Student: The target is a putative pre-16S rRNA nuclease, and its site mixes greasy side chains with small polar ones and exposed backbone. How does a binder cover the greasy parts without stranding polar groups that would otherwise bond to water?

The target sequence: MLNLTMAQDTHHIHTIETVMGLDFGIAKMGIALGNTLTQTASPLMQFKMDNGKPNWDELLKLIESWQVSTIIIGLPLNVDGTASELGNRAKKFARRLKHQLEEAHRPRPIILADERLTSREAKSLAWEYGLIKSDKEPIDSIASAIMLGSWLRSGEGALLS

The starting minibinder, 92 residues long: NLSEEYKIFRLELNKILKKLIKKNPDGEFTGEEAVEAFEEIKKKIKKKKSKFRKLAEELIKKYEKKKGEILKIKDVFKEAFEEANELHLKNQ

Folding the sequences together gives this model.
Amino acid sequence: MLNLTMAQDTHHIHTIETVMGLDFGIAKMGIALGNTLTQTASPLMQFKMDNGKPNWDELLKLIESWQVSTIIIGLPLNVDGTASELGNRAKKFARRLKHQLEEAHRPRPIILADERLTSREAKSLAWEYGLIKSDKEPIDSIASAIMLGSWLRSGEGALLS
Amino acid sequence: NLSEEYKIFRLELNKILKKLIKKNPDGEFTGEEAVEAFEEIKKKIKKKKSKFRKLAEELIKKYEKKKGEILKIKDVFKEAFEEANELHLKNQ
């Protein structure tokens, strides 16, 4: 079990980890990297998807080459908290990824994070970093980094079992 | 290329950060130890004109001015991650 906790006076961070944020999409997926001790997150790349399916060998290779220990997948929910069609597909992708990692004998915790809480903060941070030049052009890896940053600060999410 | 140098920089930051926290469980170190950390990173980036090698040099110069000071490891490395991330984004 990944032992990520919010900082407390009596507890120190027990692991220092590279974490990866995934912003699932049908045609492309935004990927971000973060560090649990420093609570920093940054866009890495957009990853090609074929109707919601990645090249699994390439994705697993990427995860391994960056020494990622924990994967956070953003879960797009409707504003009212109900499951969205894209959110259901994201959950299916998450289960497939878990299976692929287990079949490769390289399991990693996968956490599903609620993206509703990051929308307003996401735009603010994107403008601050100069990553969005207008409201019309969101960048997928930026969205992943914003979600990952929110998770690093809150620790909120559901461990995929 | 710049993507590979970003990877080297980040992986070395994480590796050295783990070593420093293990050595210093109170989360503090000296400016001299910060200089030593960034010197190690600089050595891993072989291309002398690399922007990531120059970033390591800038961090070394900054913390050379703080030798003898007690610094928080988390704050020093957070700055380094943020600078590396910003440099990577500028070069996409």
């Amino acid at each position: 079990m990944l032992n990520l906790t919010m900082a407390q006076d009596t507890h120190h961070i027990h692991t220092i980890e590279t974490v990866m944020g995934l912003d699932f999409g049908i045609a492309k997926m935004g990927i971000a990297l973060g560090n649990t001790l420093t609570q920093t997150a940054s866009p890495l790349m957009q990853f090609k998807m074929d109707n919601g399916k990645p090249n699994w060998d390439e994705l697993l290779k990427l995860i391994e080459s960056w020494q990622v220990s924990t994967i956070i997948i953003g879960l797009p929910l409707n504003v009212d908290g109900t499951a969205s069609e894209l959110g259901n597909r994201a959950k299916k992708f998450a289960r497939r990824l878990k299976h692929q990692l287990e079949e490769a004998h390289r399991p990693r915790p996968i956490i599903l994070a609620d993206e509703r809480l990051t929308s307003r903060e996401a735009k603010s941070l994107a403008w601050e970093y100069g990553l969005i030049k207008s409201d019309k052009e969101p960048i997928d890896s930026i969205a992943s980094a914003i979600m990952l940053g929110s998770w690093l600060r809150s620790g909120e999410g559901a461990l995929l079992s | 290329n710049l993507s590979e140098e970003y990877k080297i920089f980040r992986l070395e930051l994480n590796k050295i950060l783990k070593k420093l926290i293990k050595k210093n469980p109170d989360g503090e170190f000296t400016g001299e130890e910060a200089v030593e950390a960034f010197e190690e990173i600089k050595k891993k980036i072989k291309k002398k004109k690399s922007k990531f090698r120059k970033l390591a040099e800038e961090l070394i110069k900054k913390y050379e001015k703080k030798k003898g000071e007690i610094l928080k490891i988390k704050d020093v490395f957070k700055e380094a991650f943020e600078e590396a991330n910003e440099l990577h984004l500028k070069n996409q």

Tutor: It needs nonpolar surface and hydrogen bond partners in matching places. This binder presents helix 1 to target Ile16, Asn35 and Trp66, and helix 4 to the target stretch from Leu37 to Leu44. All structures and binding outcomes here are predicted, not measured. Each round mutates the best binder so far, called the reference.

Student: What do K74A and L89F do together?

Tutor: Computed binding goes down sharply, so the start remains the reference. In helix 4, Lys74 originally rests against target Leu37, and Leu89 against target Pro43. The mutant cannot be placed reliably, leaving it unclear whether the shorter side chain or the bulkier one is responsible.

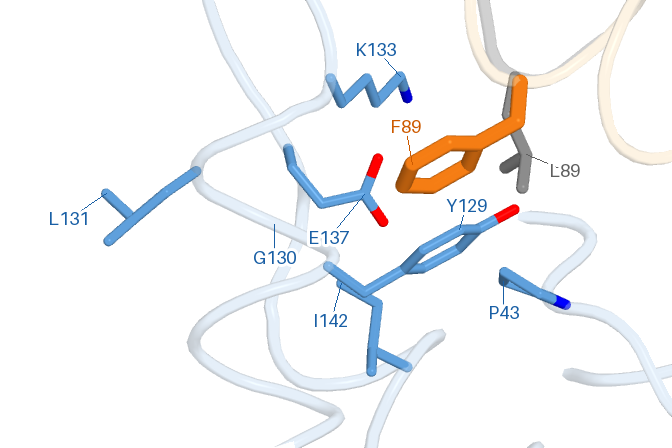
L89F, with the old side chain gray, the new one orange, and target residues including Pro43, Tyr129 and Ile142 blue. Dashes in these pictures mark polar contacts in a single prediction; the description keeps to bonds found in a majority of the models.

Student: What about I21V, in helix 1?

Tutor: Computed binding goes up, and this becomes the reference. Ile21 touches target Ile16 and Leu37, while valine, one carbon smaller, keeps only Ile16. It may fit more comfortably, though the contacts alone don't explain the gain.

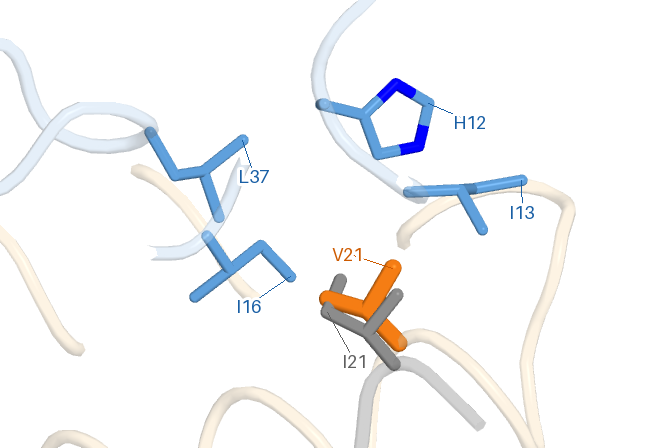
I21V beside target Ile16 and Leu37.

Student: And V21A with F77Y?

Tutor: That pair sends computed binding far down and is discarded. Ala21 gives up target Ile16 and only grazes target His14. In helix 4, Phe77 hardly reaches target Thr38, whereas Tyr77 lies against it and hydrogen bonds to target Asn35. The binder shifts: Asn14 trades its bond to target Asn35 for one to Thr18, and Leu17 loses target Ile16 and Leu37. The new hydrogen bonds may not repay the lost hydrophobic packing.

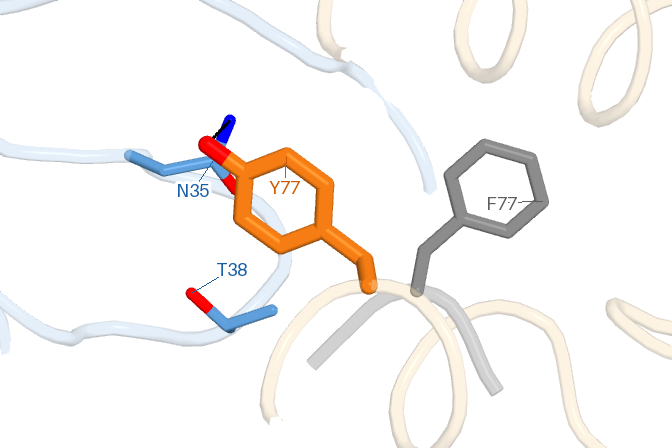
F77Y with target Asn35 and Thr38.

Student: How does H88F fare?

Tutor: It raises computed binding and joins the reference. His88, late in helix 4, hydrogen bonds to the backbone of target Leu44; phenylalanine instead leans against that residue. Binder Gln92 also loses its bond there, and Lys74 leaves target Leu37. Nonpolar contact seems worth more here than those bonds, perhaps because water competes for them.

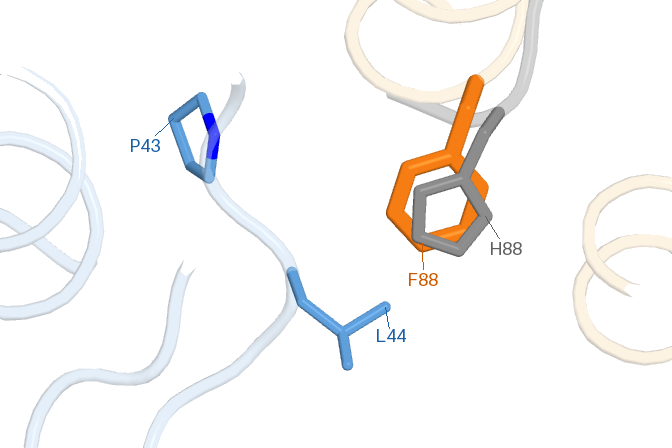
H88F next to target Pro43 and Leu44.

Student: What happens with N14F, K78F and E82T?

Tutor: Computed binding drops steeply, and none is kept. In the reference, Asn14 hydrogen bonds to target Asn35, Lys78 lies across target Thr38 and Thr40, and Glu82 skims that same Thr40. The mutant has no dependable placement, so no single mutation can be blamed.

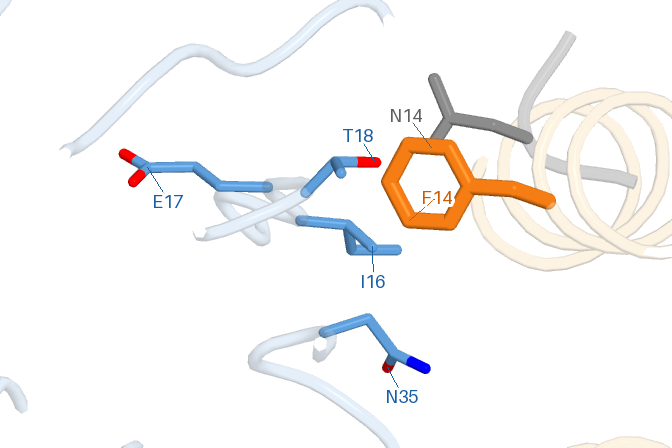
N14F near target Ile16, Thr18 and Asn35.

Student: And K78R alone?

Tutor: Computed binding holds level, so lysine stays. Arginine keeps the contact with target Thr38 and bonds to its backbone, but gives up target Thr40, apparently an even trade.

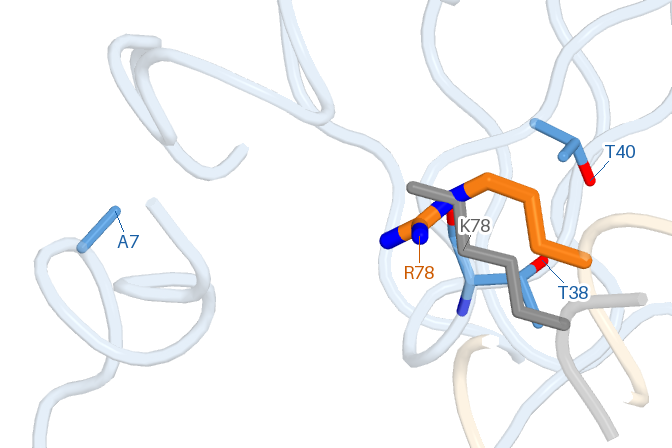
K78R alongside target Thr38 and Thr40.

Student: What if R10L and L11R swap two neighbours in helix 1?

Tutor: Computed binding rises, and both enter the reference. Arg10 lies against target Leu33 and Trp66; Leu10 meets target Ser42 and Trp66. Leu11 touches target Trp66 and Gln67; Arg11 keeps the tryptophan and bonds to the backbone of target Ser65.

The binder also moves. Tyr6 leaves target Trp66 to bond with the backbone of target Pro43, Lys7 goes from target Ser65 to Leu44, and Lys18 gains a bond to target Thr18. Leucine may be easier to bury at position 10 than a charge, but the two mutations aren't separated.

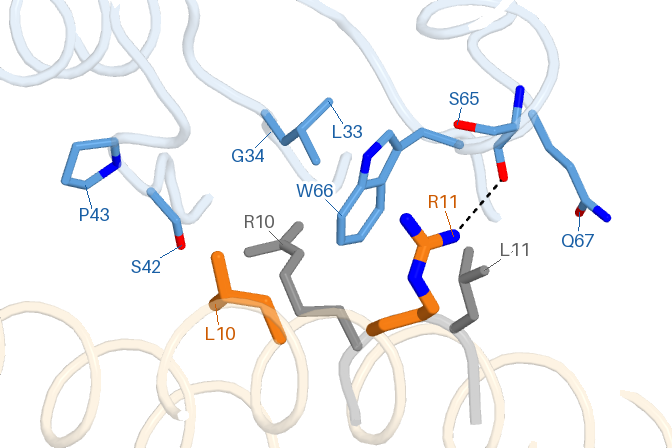
R10L and L11R around target Leu33, Ser42, Ser65 and Trp66.

Student: What comes of Y6E, K18G and F88K?

Tutor: A large fall in computed binding, so the reference stands. Tyr6 and Phe88 both cover target Pro43, but Glu6 makes no lasting contact and Lys88 only brushes it. Gly18 loses lysine's bonds to target Thr18 and Gln67 and most of its contact with target Ile16. Aromatic rings generally suit proline, and glycine tends to weaken a helix, so all three could contribute.

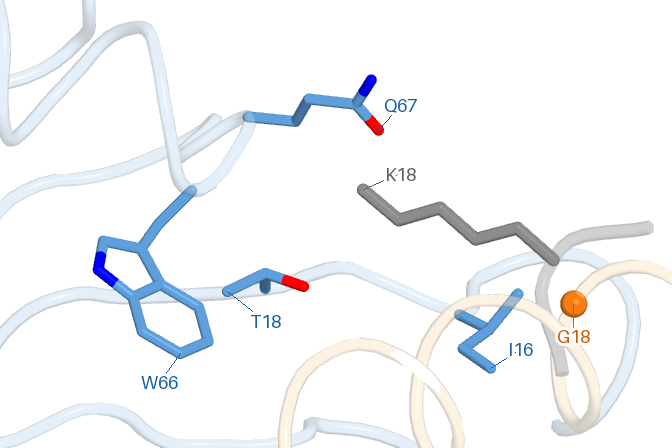
K18G opposite target Ile16, Thr18 and Gln67.

Student: How about Y6W, R11E and K18N?

Tutor: Computed binding goes down, and these are dropped. Trp6 preserves tyrosine's contact and backbone bond with target Pro43, adding target Ser42. Glu11 still touches target Trp66 but loses the bond to target Ser65, and the shorter Asn18 loses those to target Thr18 and Gln67. Those losses are plausible causes, although tryptophan isn't cleared.

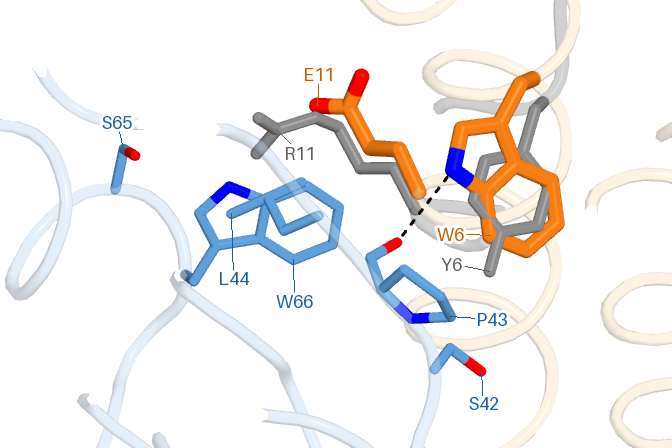
Y6W and R11E with target Ser42, Pro43, Ser65 and Trp66.

Student: What does K78R do on the present reference?

Tutor: Computed binding is again about unchanged, and lysine remains. This time arginine touches both target Thr38 and Thr40 while bonding to the backbone of Thr38. An extra hydrogen bond evidently need not help.

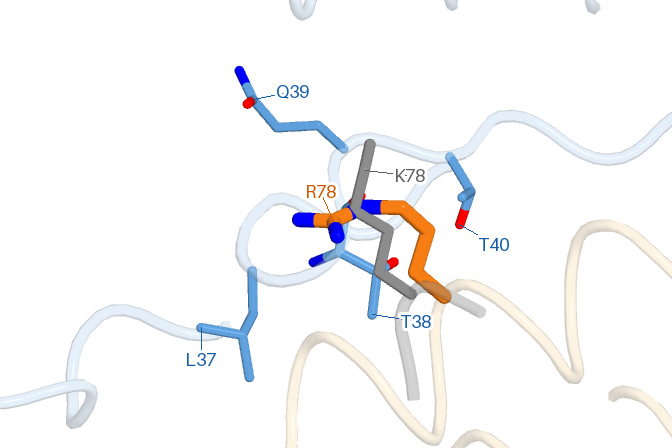
K78R by the target stretch from Leu37 to Thr40.

Student: And K78R combined with F81L and E82F?

Tutor: Computed binding stays about where it is, and so does the reference. Arg78 makes the same backbone bond. Leu81 keeps phenylalanine's contact with target Thr38 but not Thr40, and position 82 exchanges a faint touch on target Thr40 for one on Tyr129. This part of helix 4 looks tolerant, unless gains and losses cancel.

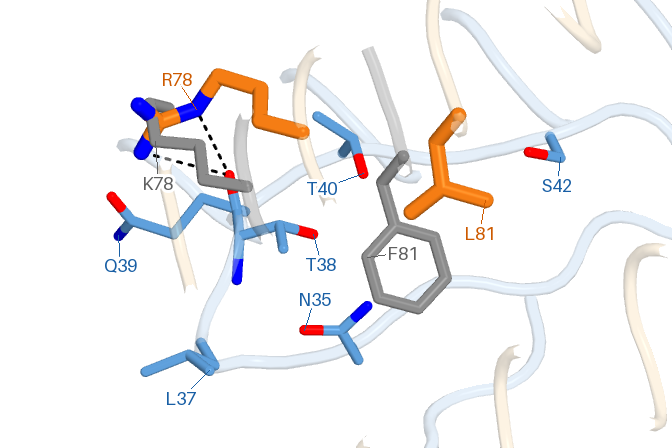
F81L and K78R near target Asn35, Thr38 and Thr40.

Student: What follows from R11Y, N14F and D26N?

Tutor: Computed binding goes up, and all three are carried forward. Asn14 by now only grazes the target, whereas Phe14 settles against target Thr18, Leu33, Gly34 and Trp66. Tyr11 keeps target Trp66 without arginine's bond to Ser65, and loop position 26 has no stable contact before or after. Elsewhere, Lys18 gains a bond to the backbone of target Gln67, while Phe81 loses target Thr38 and Thr40.

The ring at 14 covering a largely nonpolar patch is a likely explanation, though it isn't isolated. N14F also appears in the fifth round's steep loss, so its companions or the binder's position probably matter.

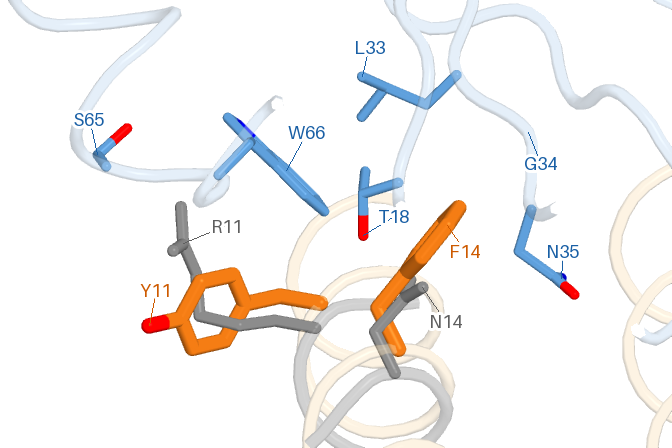
N14F and R11Y among target Thr18, Leu33, Gly34 and Trp66.

Student: What about K18V with K90R?

Tutor: They leave computed binding essentially flat and aren't adopted. Val18 keeps target Ile16 but loses the bonds to target Thr18 and Gln67, while Arg90 loses a marginal touch on target Tyr129. That tempers the earlier reading of position 18: contact with Ile16, which glycine and asparagine nearly abandon, may matter more than the bonds.

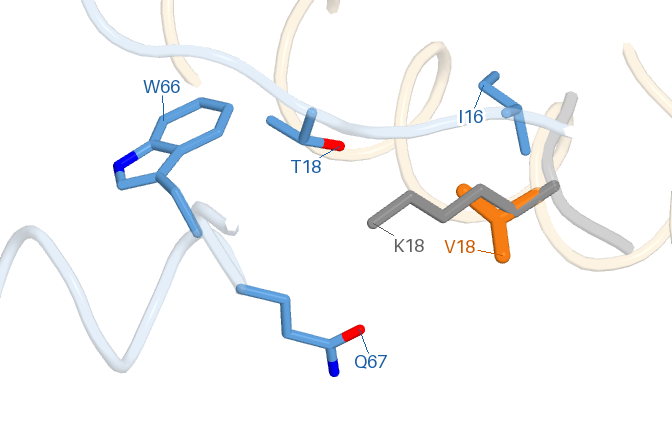
K18V facing target Ile16, Thr18 and Gln67.

Student: And L17I?

Tutor: No real change in computed binding, so Leu17 stays. Both isomers touch target Ile16. Isoleucine adds target Leu37, and Phe81 picks up target Asn35, Thr38 and Thr40. The contacts don't explain why this brings no gain.

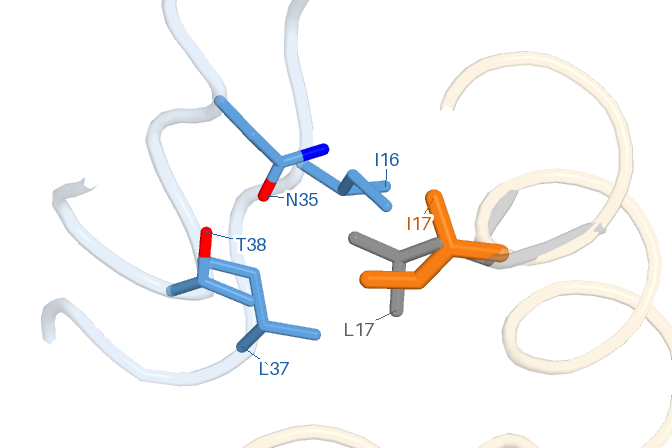
L17I beside target Ile16 and Leu37.

Student: How does L89I compare?

Tutor: Computed binding is steady, and the reference keeps leucine. Either side chain nestles against target Tyr129 and Ile142, suggesting that this hydrophobic patch accepts both branching patterns.

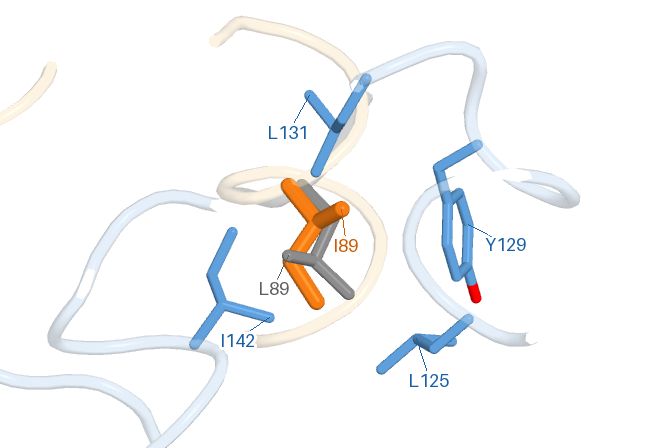
L89I with target Leu125, Tyr129, Leu131 and Ile142.

Student: What does F77K do?

Tutor: Computed binding goes down sharply, so Phe77 stays. Its ring scarcely meets target Thr38, yet with lysine the binder has no reliable position. That faint contact can't explain the loss; perhaps the ring supports the binder's own fold, where a charge would be costly.

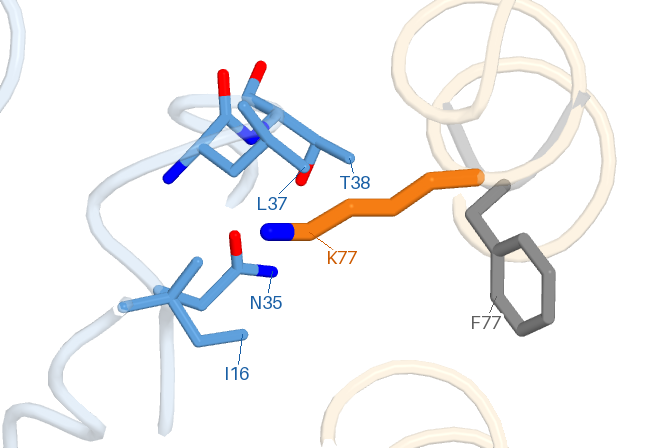
F77K laid onto the reference's pose, near target Ile16, Asn35, Leu37 and Thr38.

Student: Which design comes out best?

Tutor: The one from the twelfth round, with computed binding far above the start and a confidently predicted interface. Relative to the start, it carries R10L, L11Y, N14F, I21V, D26N and H88F.

Its sequence: NLSEEYKIFLYELFKILKKLVKKNPNGEFTGEEAVEAFEEIKKKIKKKKSKFRKLAEELIKKYEKKKGEILKIKDVFKEAFEEANELFLKNQ

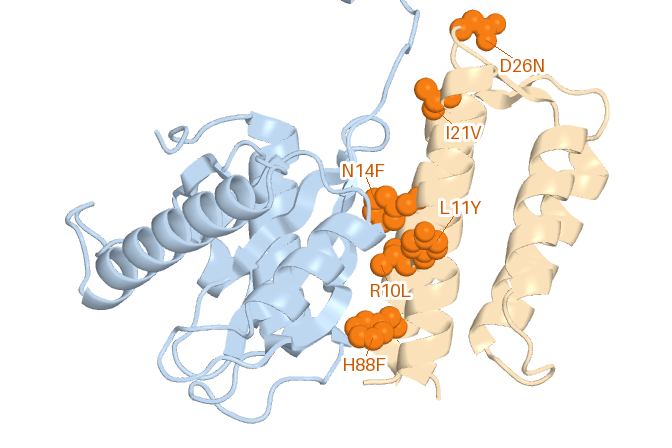
The whole final complex, with the target pale blue, the binder pale orange, and side chains that differ from the start as orange spheres.

Student: So what does this target want from a binder?

Tutor: The predictions favor a largely nonpolar face on helix 1, with Leu10, Tyr11 and Phe14 around target Trp66, and Leu17, Val21 and the carbon chain of Lys18 around target Ile16. They favor aromatic rings at binder positions 6 and 88 by target Pro43, and accept leucine or isoleucine at 89 against target Tyr129 and Ile142. Polar groups find partners too: Tyr6 bonds to the backbone of target Pro43, and Asn85 to target Ser42 and the backbone of Ala41.

Extra contacts around target Thr38 bring no predicted gain. The predictions favor keeping Phe77, and argue against charges at 6 and 88, glycine at 18 and alanine at 21, though those four warnings come only from combined mutations.